# Reading a minibinder's interface with a DUF4911 protein

The target is a DUF4911 domain-containing protein from Bdellovibrionota, and the starting design is a helical minibinder of 93 residues.

Target sequence: MANPSKSTPMNIPNDPTQSILKWIRLRSEDSAFVYTVLEASEGVCAYSTLEHRPGDRHRDIELIVPIGFISEVDRILADLVTQLEGECYVLPESPESKQNS

Starting design: SNVALMKEVNELIEWANELIEEAEKLGDDELIRMLKRLKKNLQMFLAMAEQISDDDHKAIEVIRKALEIIYDDLMDILEEIKAEEEEKKKKKN

Predicted complex (target, then binder):
Amino acid sequence: MANPSKSTPMNIPNDPTQSILKWIRLRSEDSAFVYTVLEASEGVCAYSTLEHRPGDRHRDIELIVPIGFISEVDRILADLVTQLEGECYVLPESPESKQNS
Amino acid sequence: SNVALMKEVNELIEWANELIEEAEKLGDDELIRMLKRLKKNLQMFLAMAEQISDDDHKAIEVIRKALEIIYDDLMDILEEIKAEEEEKKKKKN
Repeated sequence: MANPSKSTPMNIPNDPTQSILKWIRLRSEDSAFVYTVLEASEGVCAYSTLEHRPGDRHRDIELIVPIGFISEVDRILADLVTQLEGECYVLPESPESKQNS
Repeated sequence: SNVALMKEVNELIEWANELIEEAEKLGDDELIRMLKRLKKNLQMFLAMAEQISDDDHKAIEVIRKALEIIYDDLMDILEEIKAEEEEKKKKKN
């Protein structure tokens, strides 16, 4: 009756071996430039593109950032926002977080 | 510098200029803005191509992948221009 496979979430804050997620939204016409910057940054974070619908004028990117590189990634993202004249946005939460369980 | 890559980028810039002229004829400010932004990004890639060495194959491949994305964006805009030109011809009498 008791569930032996208890799954306690790994919610140890500030674990230096863990990663966090960050999200940015950009105009679709800026995606090539943003991907180029992120490819140059592969040593500090990984990224993946989130799904979009045909005709969407934006793209959302999920960044996987090791805790030790948060400050460096934040600087990279701030530079991107500046280079793209504010047309790139750092999102405070996942654009798909409405159903996080 | 990589002269072949700079030529590839310049060809896309010239295409963007042609599409800007067509979008201006239509008066479609959204397409004009999108095209000018793609052109700005191409100019940034041109500057990158001026700075990289011909034997930096990783950097060249990264830029070429970016140019493929921009090519696709320009094709999408061309299709929008064609559709809008057809609609404008139907309304003109």

The binder rests on the target through helices 2 and 3. Its M44, F45, V62, I69 and I70 cover a helical patch formed by target A32, F33, Y35 and T36. Around this patch, binder R37 pairs with target D30 and E85, binder K58 with target E42, and binder E30 and E80 with target R57.

All structures here are computer models, and their effects on binding are predicted rather than measured. Each candidate edits the running best and is compared with it.

## Helix 1 and the core of the interface

What does E21A, in binder helix 1, do?

Result: Predicted binding is about the same. Neither glutamate nor alanine makes lasting contact with the target, so there is little to gain or lose. The edit is not kept.

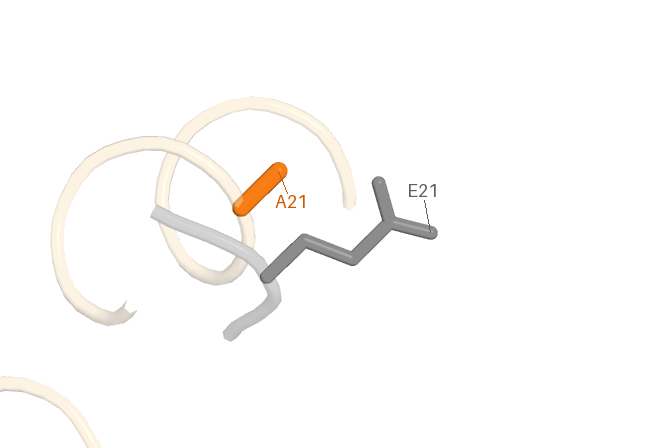
E21A has no target residue near enough to draw; in the close-ups, old side chains are gray, new ones orange and target residues blue. Throughout, dashed lines are the polar contacts of just the one model drawn; the discussion ignores those that don't recur across predictions.

How does I69Y, in helix 3, fare?

Result: The candidate is predicted to bind worse. Binder I69 nestles against target A32 and Y35, whereas the tyrosine version cannot be placed reliably. The ring may be too large for this spot.

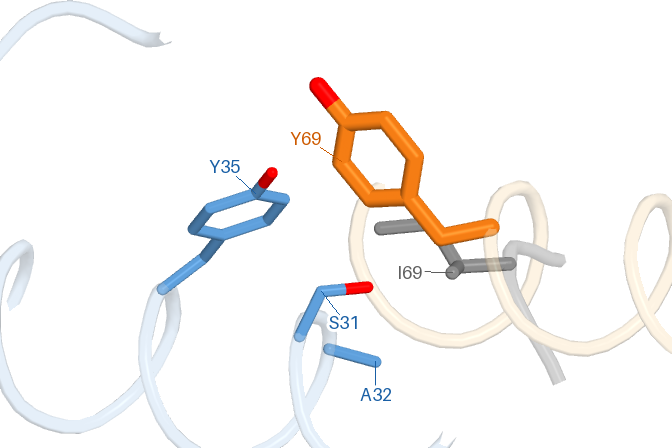
I69Y with target S31, A32 and Y35.

What follows from I60L, also in helix 3?

Result: Predicted binding hardly changes. Both isomers are hydrophobic, and neither engages the target. The starting design remains the running best.

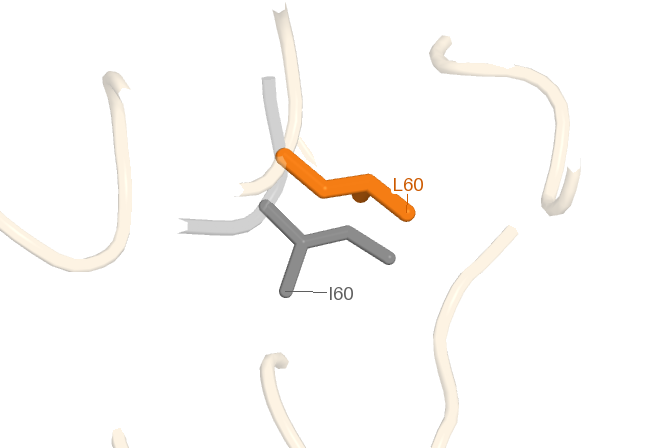
I60L, with no target residue close enough to show.

What happens with R37P, in helix 2?

Result: Predicted binding is far weaker. Binder R37 lies against target E29, D30 and E87, forms salt bridges with D30 and E85, and hydrogen-bonds to the backbone of L84. The proline version has no dependable pose. Proline lacks arginine's charge and reach and tends to kink helices, so several causes are plausible.

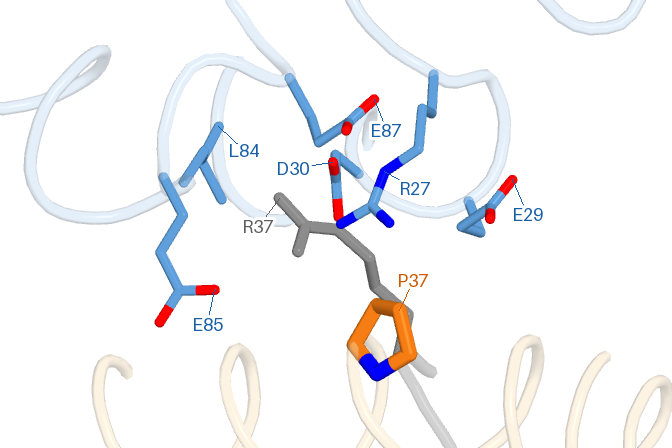
R37P with target R27, E29, D30, L84, E85 and E87.

## Along helix 3

How do L42A in helix 2 and D72Y and D73E in helix 3 perform together?

Result: The candidate is predicted to bind far better and becomes the running best. Binder D73 only grazes target S28 and E29, but the longer E73 settles against S28 and forms a salt bridge with target R59. Positions 42 and 72 make no lasting contact before or after. The extra reach is a likely contributor, although this candidate cannot separate the edits.

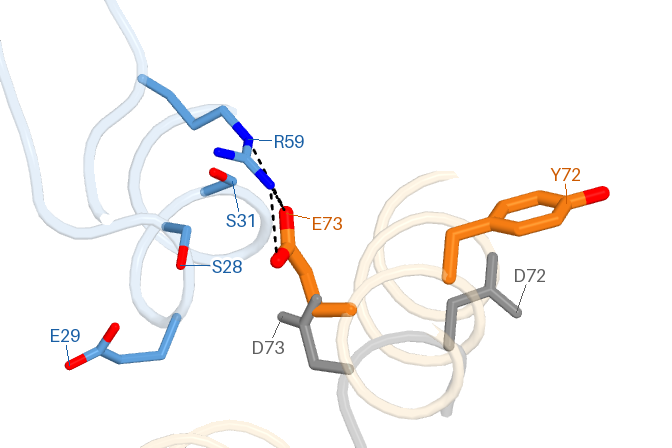
D73E and D72Y with target S28, E29, S31 and R59.

What is the effect of E73R?

Result: It underperforms in silico by a wide margin. The modelled placement becomes uncertain, so new contacts cannot be read. Arginine cannot replace glutamate's pairing with target R59 and would probably be repelled by it.

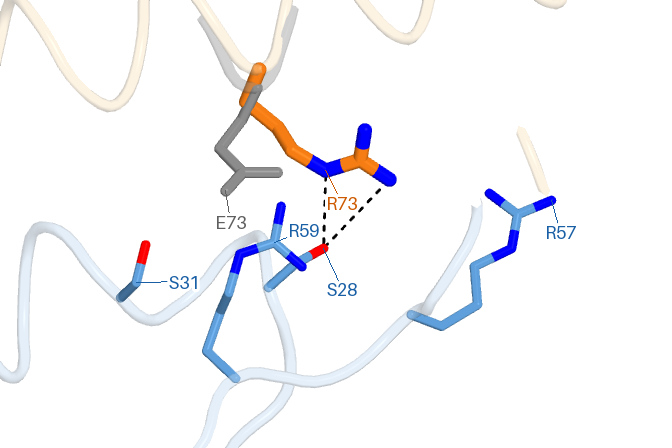
E73R with target S28, S31, R57 and R59.

And E73L, at the same position?

Result: The edit is predicted to weaken binding. Leucine still touches target S28 but cannot form the salt bridge with R59. Binder E30, K65 and I69 also lose contacts with target R27, Y35 and S31, respectively. Together, the variants suggest that position 73 needs both length and negative charge, and E73 stays.

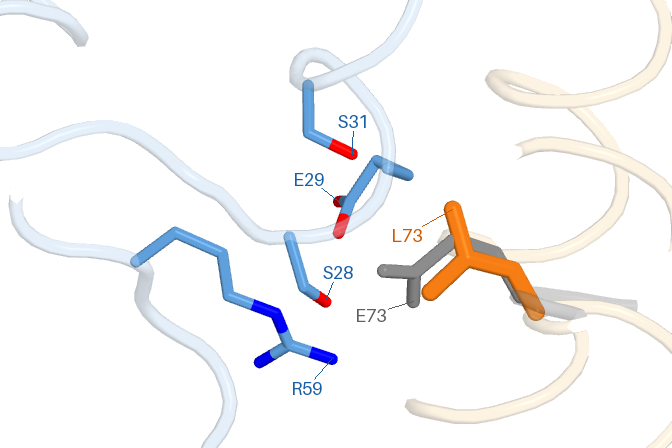
E73L with target S28, E29, S31 and R59.

What does the charge reversal K58E do?

Result: Predicted binding is weaker. In the running best, binder K58 forms salt bridges with target E39 and E42, while glutamate engages neither, presumably because like charges repel. Binder K65 picks up E39, but binder E30 loses target R27. The edit is dropped.

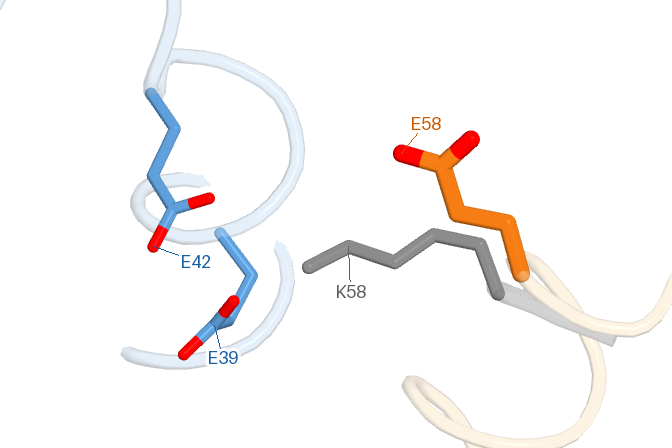
K58E with target E39 and E42.

How does I69W compare with the running best?

Result: It is predicted to bind worse. Tryptophan keeps isoleucine's contact with target A32 and Y35 but loses S31, and binder K65 comes away from Y35. With tyrosine also faring worse, this site appears to prefer a compact side chain to an aromatic ring.

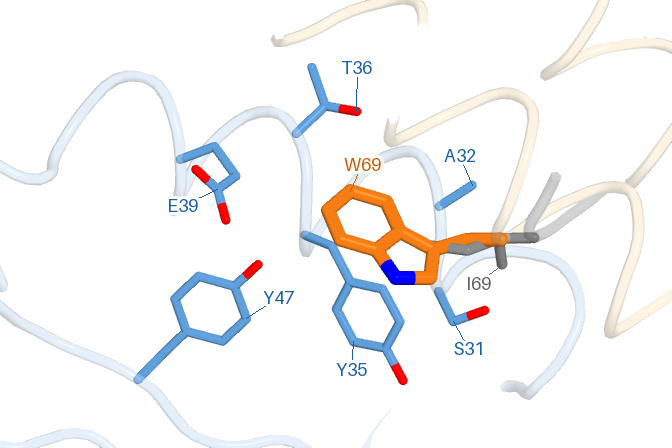
I69W with target S31, A32, Y35, T36, E39 and Y47.

## Helices 2 and 3 across the target's helix and loops

What comes of N41Y, in helix 2?

Result: The candidate outperforms in silico and is carried forward. In the running best, asparagine hydrogen-bonds to the backbone of target E29. Tyrosine instead lies against target E29, D30 and F33 and hydrogen-bonds to D30, so it probably helps by covering more surface while keeping a polar link. Nearby, target R27 loses its salt bridge with binder E30 and meets the like-charged binder R37.

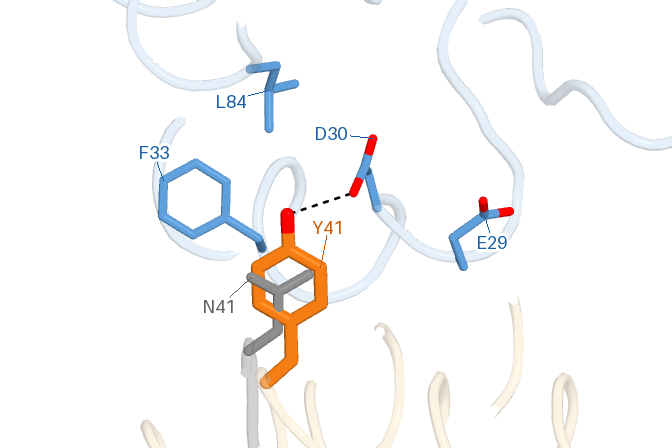
N41Y with target E29, D30, F33 and L84.

What does D76Q, in helix 3, change?

Result: It is predicted to strengthen binding, giving a new running best. Aspartate only brushes target H52, and glutamine is scarcely more involved with H52 and R59. However, binder Y72 now rests against H52 and hydrogen-bonds to it. The benefit may therefore be indirect, with glutamine letting its neighbour settle against this target loop.

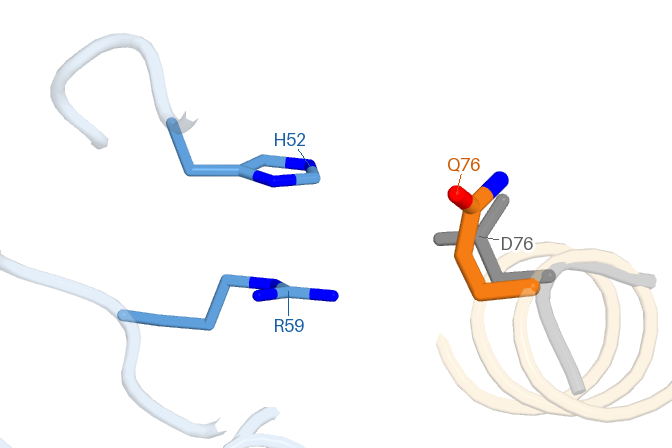
D76Q with target H52 and R59.

How do M34N and F45G in helix 2 fare with K58N in helix 3?

Result: Predicted binding is much weaker. Binder N34 keeps methionine's contact with target E29 but loses R57. Glycine gives up phenylalanine's cover of target A32 and T36, and may also loosen the helix. Neutral N58 loses the salt bridges to target E39 and E42, and binder V62 leaves T36. Any of these losses could contribute.

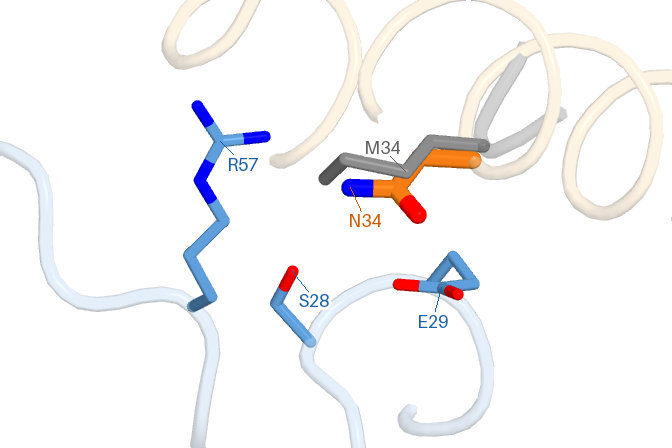
M34N with target S28, E29 and R57.

What about Y41S, K58D and Y72R together?

Result: The candidate is predicted to bind far worse. Small S41 only skims target E29, giving up tyrosine's hold on D30 and F33. Binder D58 no longer pairs with target E39 and E42, and R72 loses target H52. Binder R37 also loses its salt bridge with D30, while Q76 gains a hydrogen bond to target R59. No single edit can be assigned the decline.

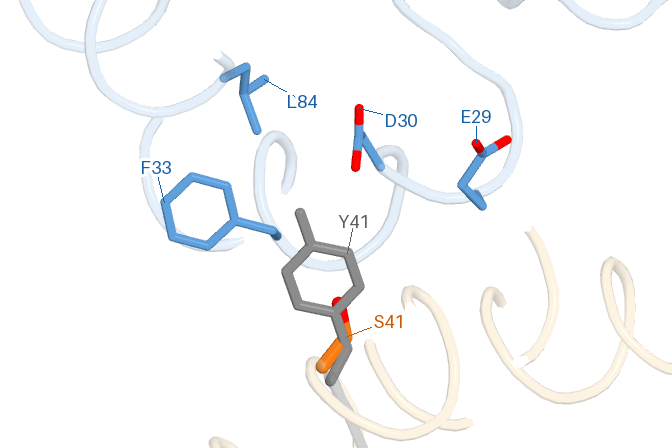
Y41S with target E29, D30, F33 and L84.

## Around target T36 and E39, and neighbouring sites

What does K58R do on its own?

Result: Predicted binding is essentially unchanged, and lysine stays. Arginine keeps the salt bridge with target E39, though not with E42. Set beside K58E, this suggests that positive charge matters more here than the exact side chain.

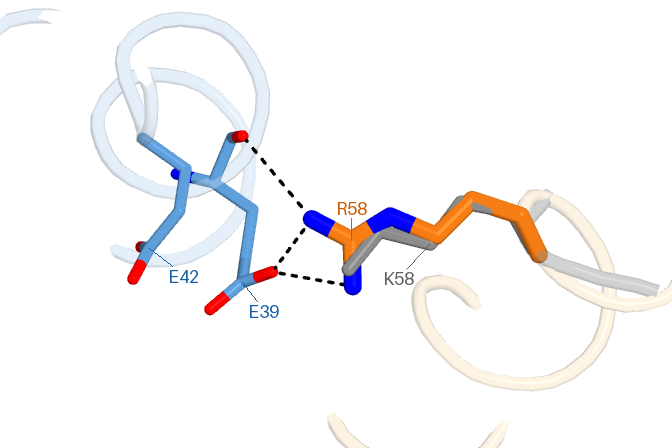
K58R with target E39 and E42.

How does the combination of L31M, L38A and V62I perform?

Result: It underperforms in silico. Binder position 31 remains at the fringe of target R57, and I62 touches target T36 and E39 just as valine does. The clearest change is at binder position 38, where alanine hardly reaches target E29. Losing leucine's packing is a plausible cause, but that edit is not tested alone.

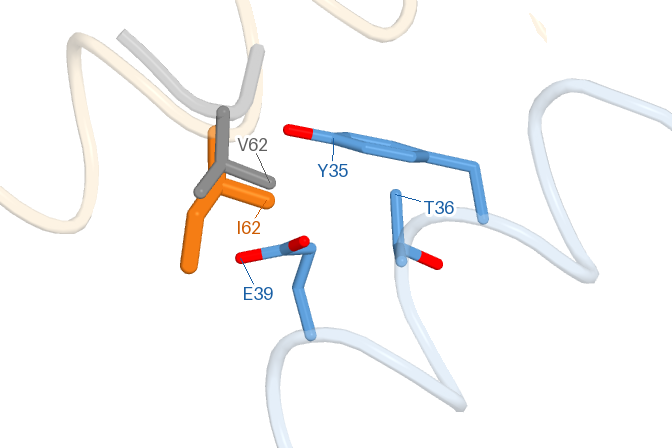
V62I with target Y35, T36 and E39.

What happens when K58R, V62I and Q76E are combined?

Result: Predicted binding is about level, so none is kept. Binder E76 lies against target H52, hydrogen-bonds to it and forms a salt bridge with R59. Meanwhile, binder Y72 loses H52, R58 makes only faint contact with target E39, and I62 retains valine's partners. The gains and losses may cancel.

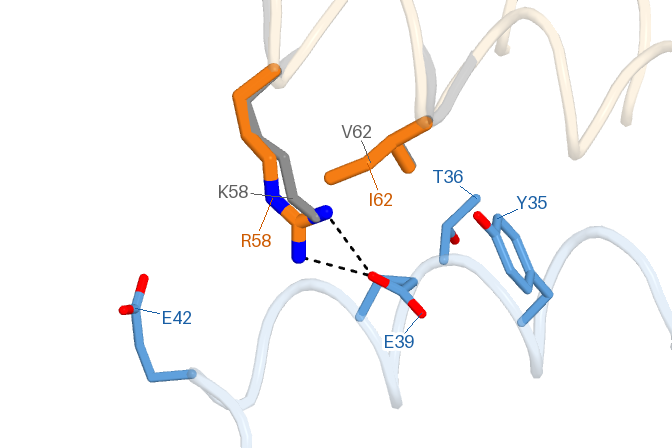
V62I and K58R with target Y35, T36, E39 and E42.

What is the effect of F45H, in helix 2?

Result: The candidate is predicted to bind about as well, and phenylalanine stays. Histidine trades packing against target A32 and T36 for a hydrogen bond to T36, and binder M48 gains contact with T36. A polar ring seems an acceptable substitute here.

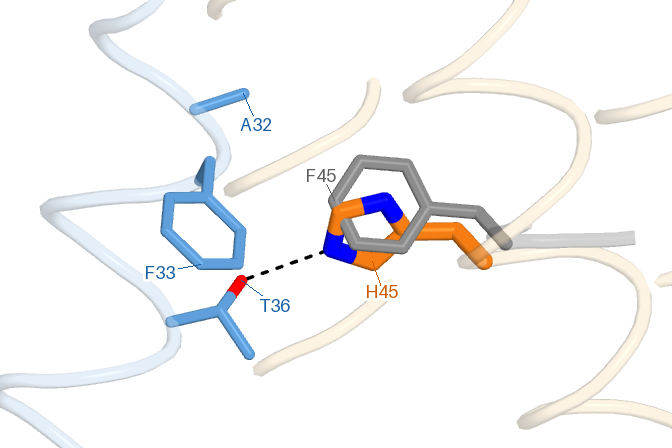
F45H with target A32, F33 and T36.

## What the target wants from a binder

The overall best design carries N41Y, L42A, D72Y, D73E and D76Q. It is predicted to bind far better than the start, and its interface is modelled with confidence.

Final design: SNVALMKEVNELIEWANELIEEAEKLGDDELIRMLKRLKKYAQMFLAMAEQISDDDHKAIEVIRKALEIIYYELMQILEEIKAEEEEKKKKKN

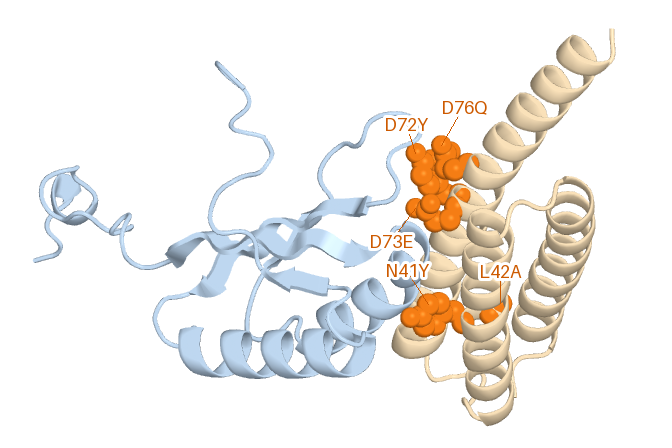
The final complex, with the target pale blue, the binder pale orange and side chains that differ from the start as orange spheres.

Along binder helix 2, the predictions favor R37 beside target D30 and a tyrosine at 41 that covers target E29, D30 and F33. Position 45 accepts phenylalanine or histidine near target T36. Binder M34 and L38 add packing against target E29, although their replacements are tested only in combinations.

Along helix 3, they favor lysine or arginine at 58, facing target E39 and E42, and compact I69 against target S31, A32 and Y35. Glutamate at 73 reaches target R59, and Y72 meets target H52 when glutamine occupies 76.

The predictions argue against proline at 37, an acid at 58, tyrosine or tryptophan at 69, and arginine or leucine at 73. Overall, they favor matching the target's charges at the edges and fitting side-chain size to each site in between.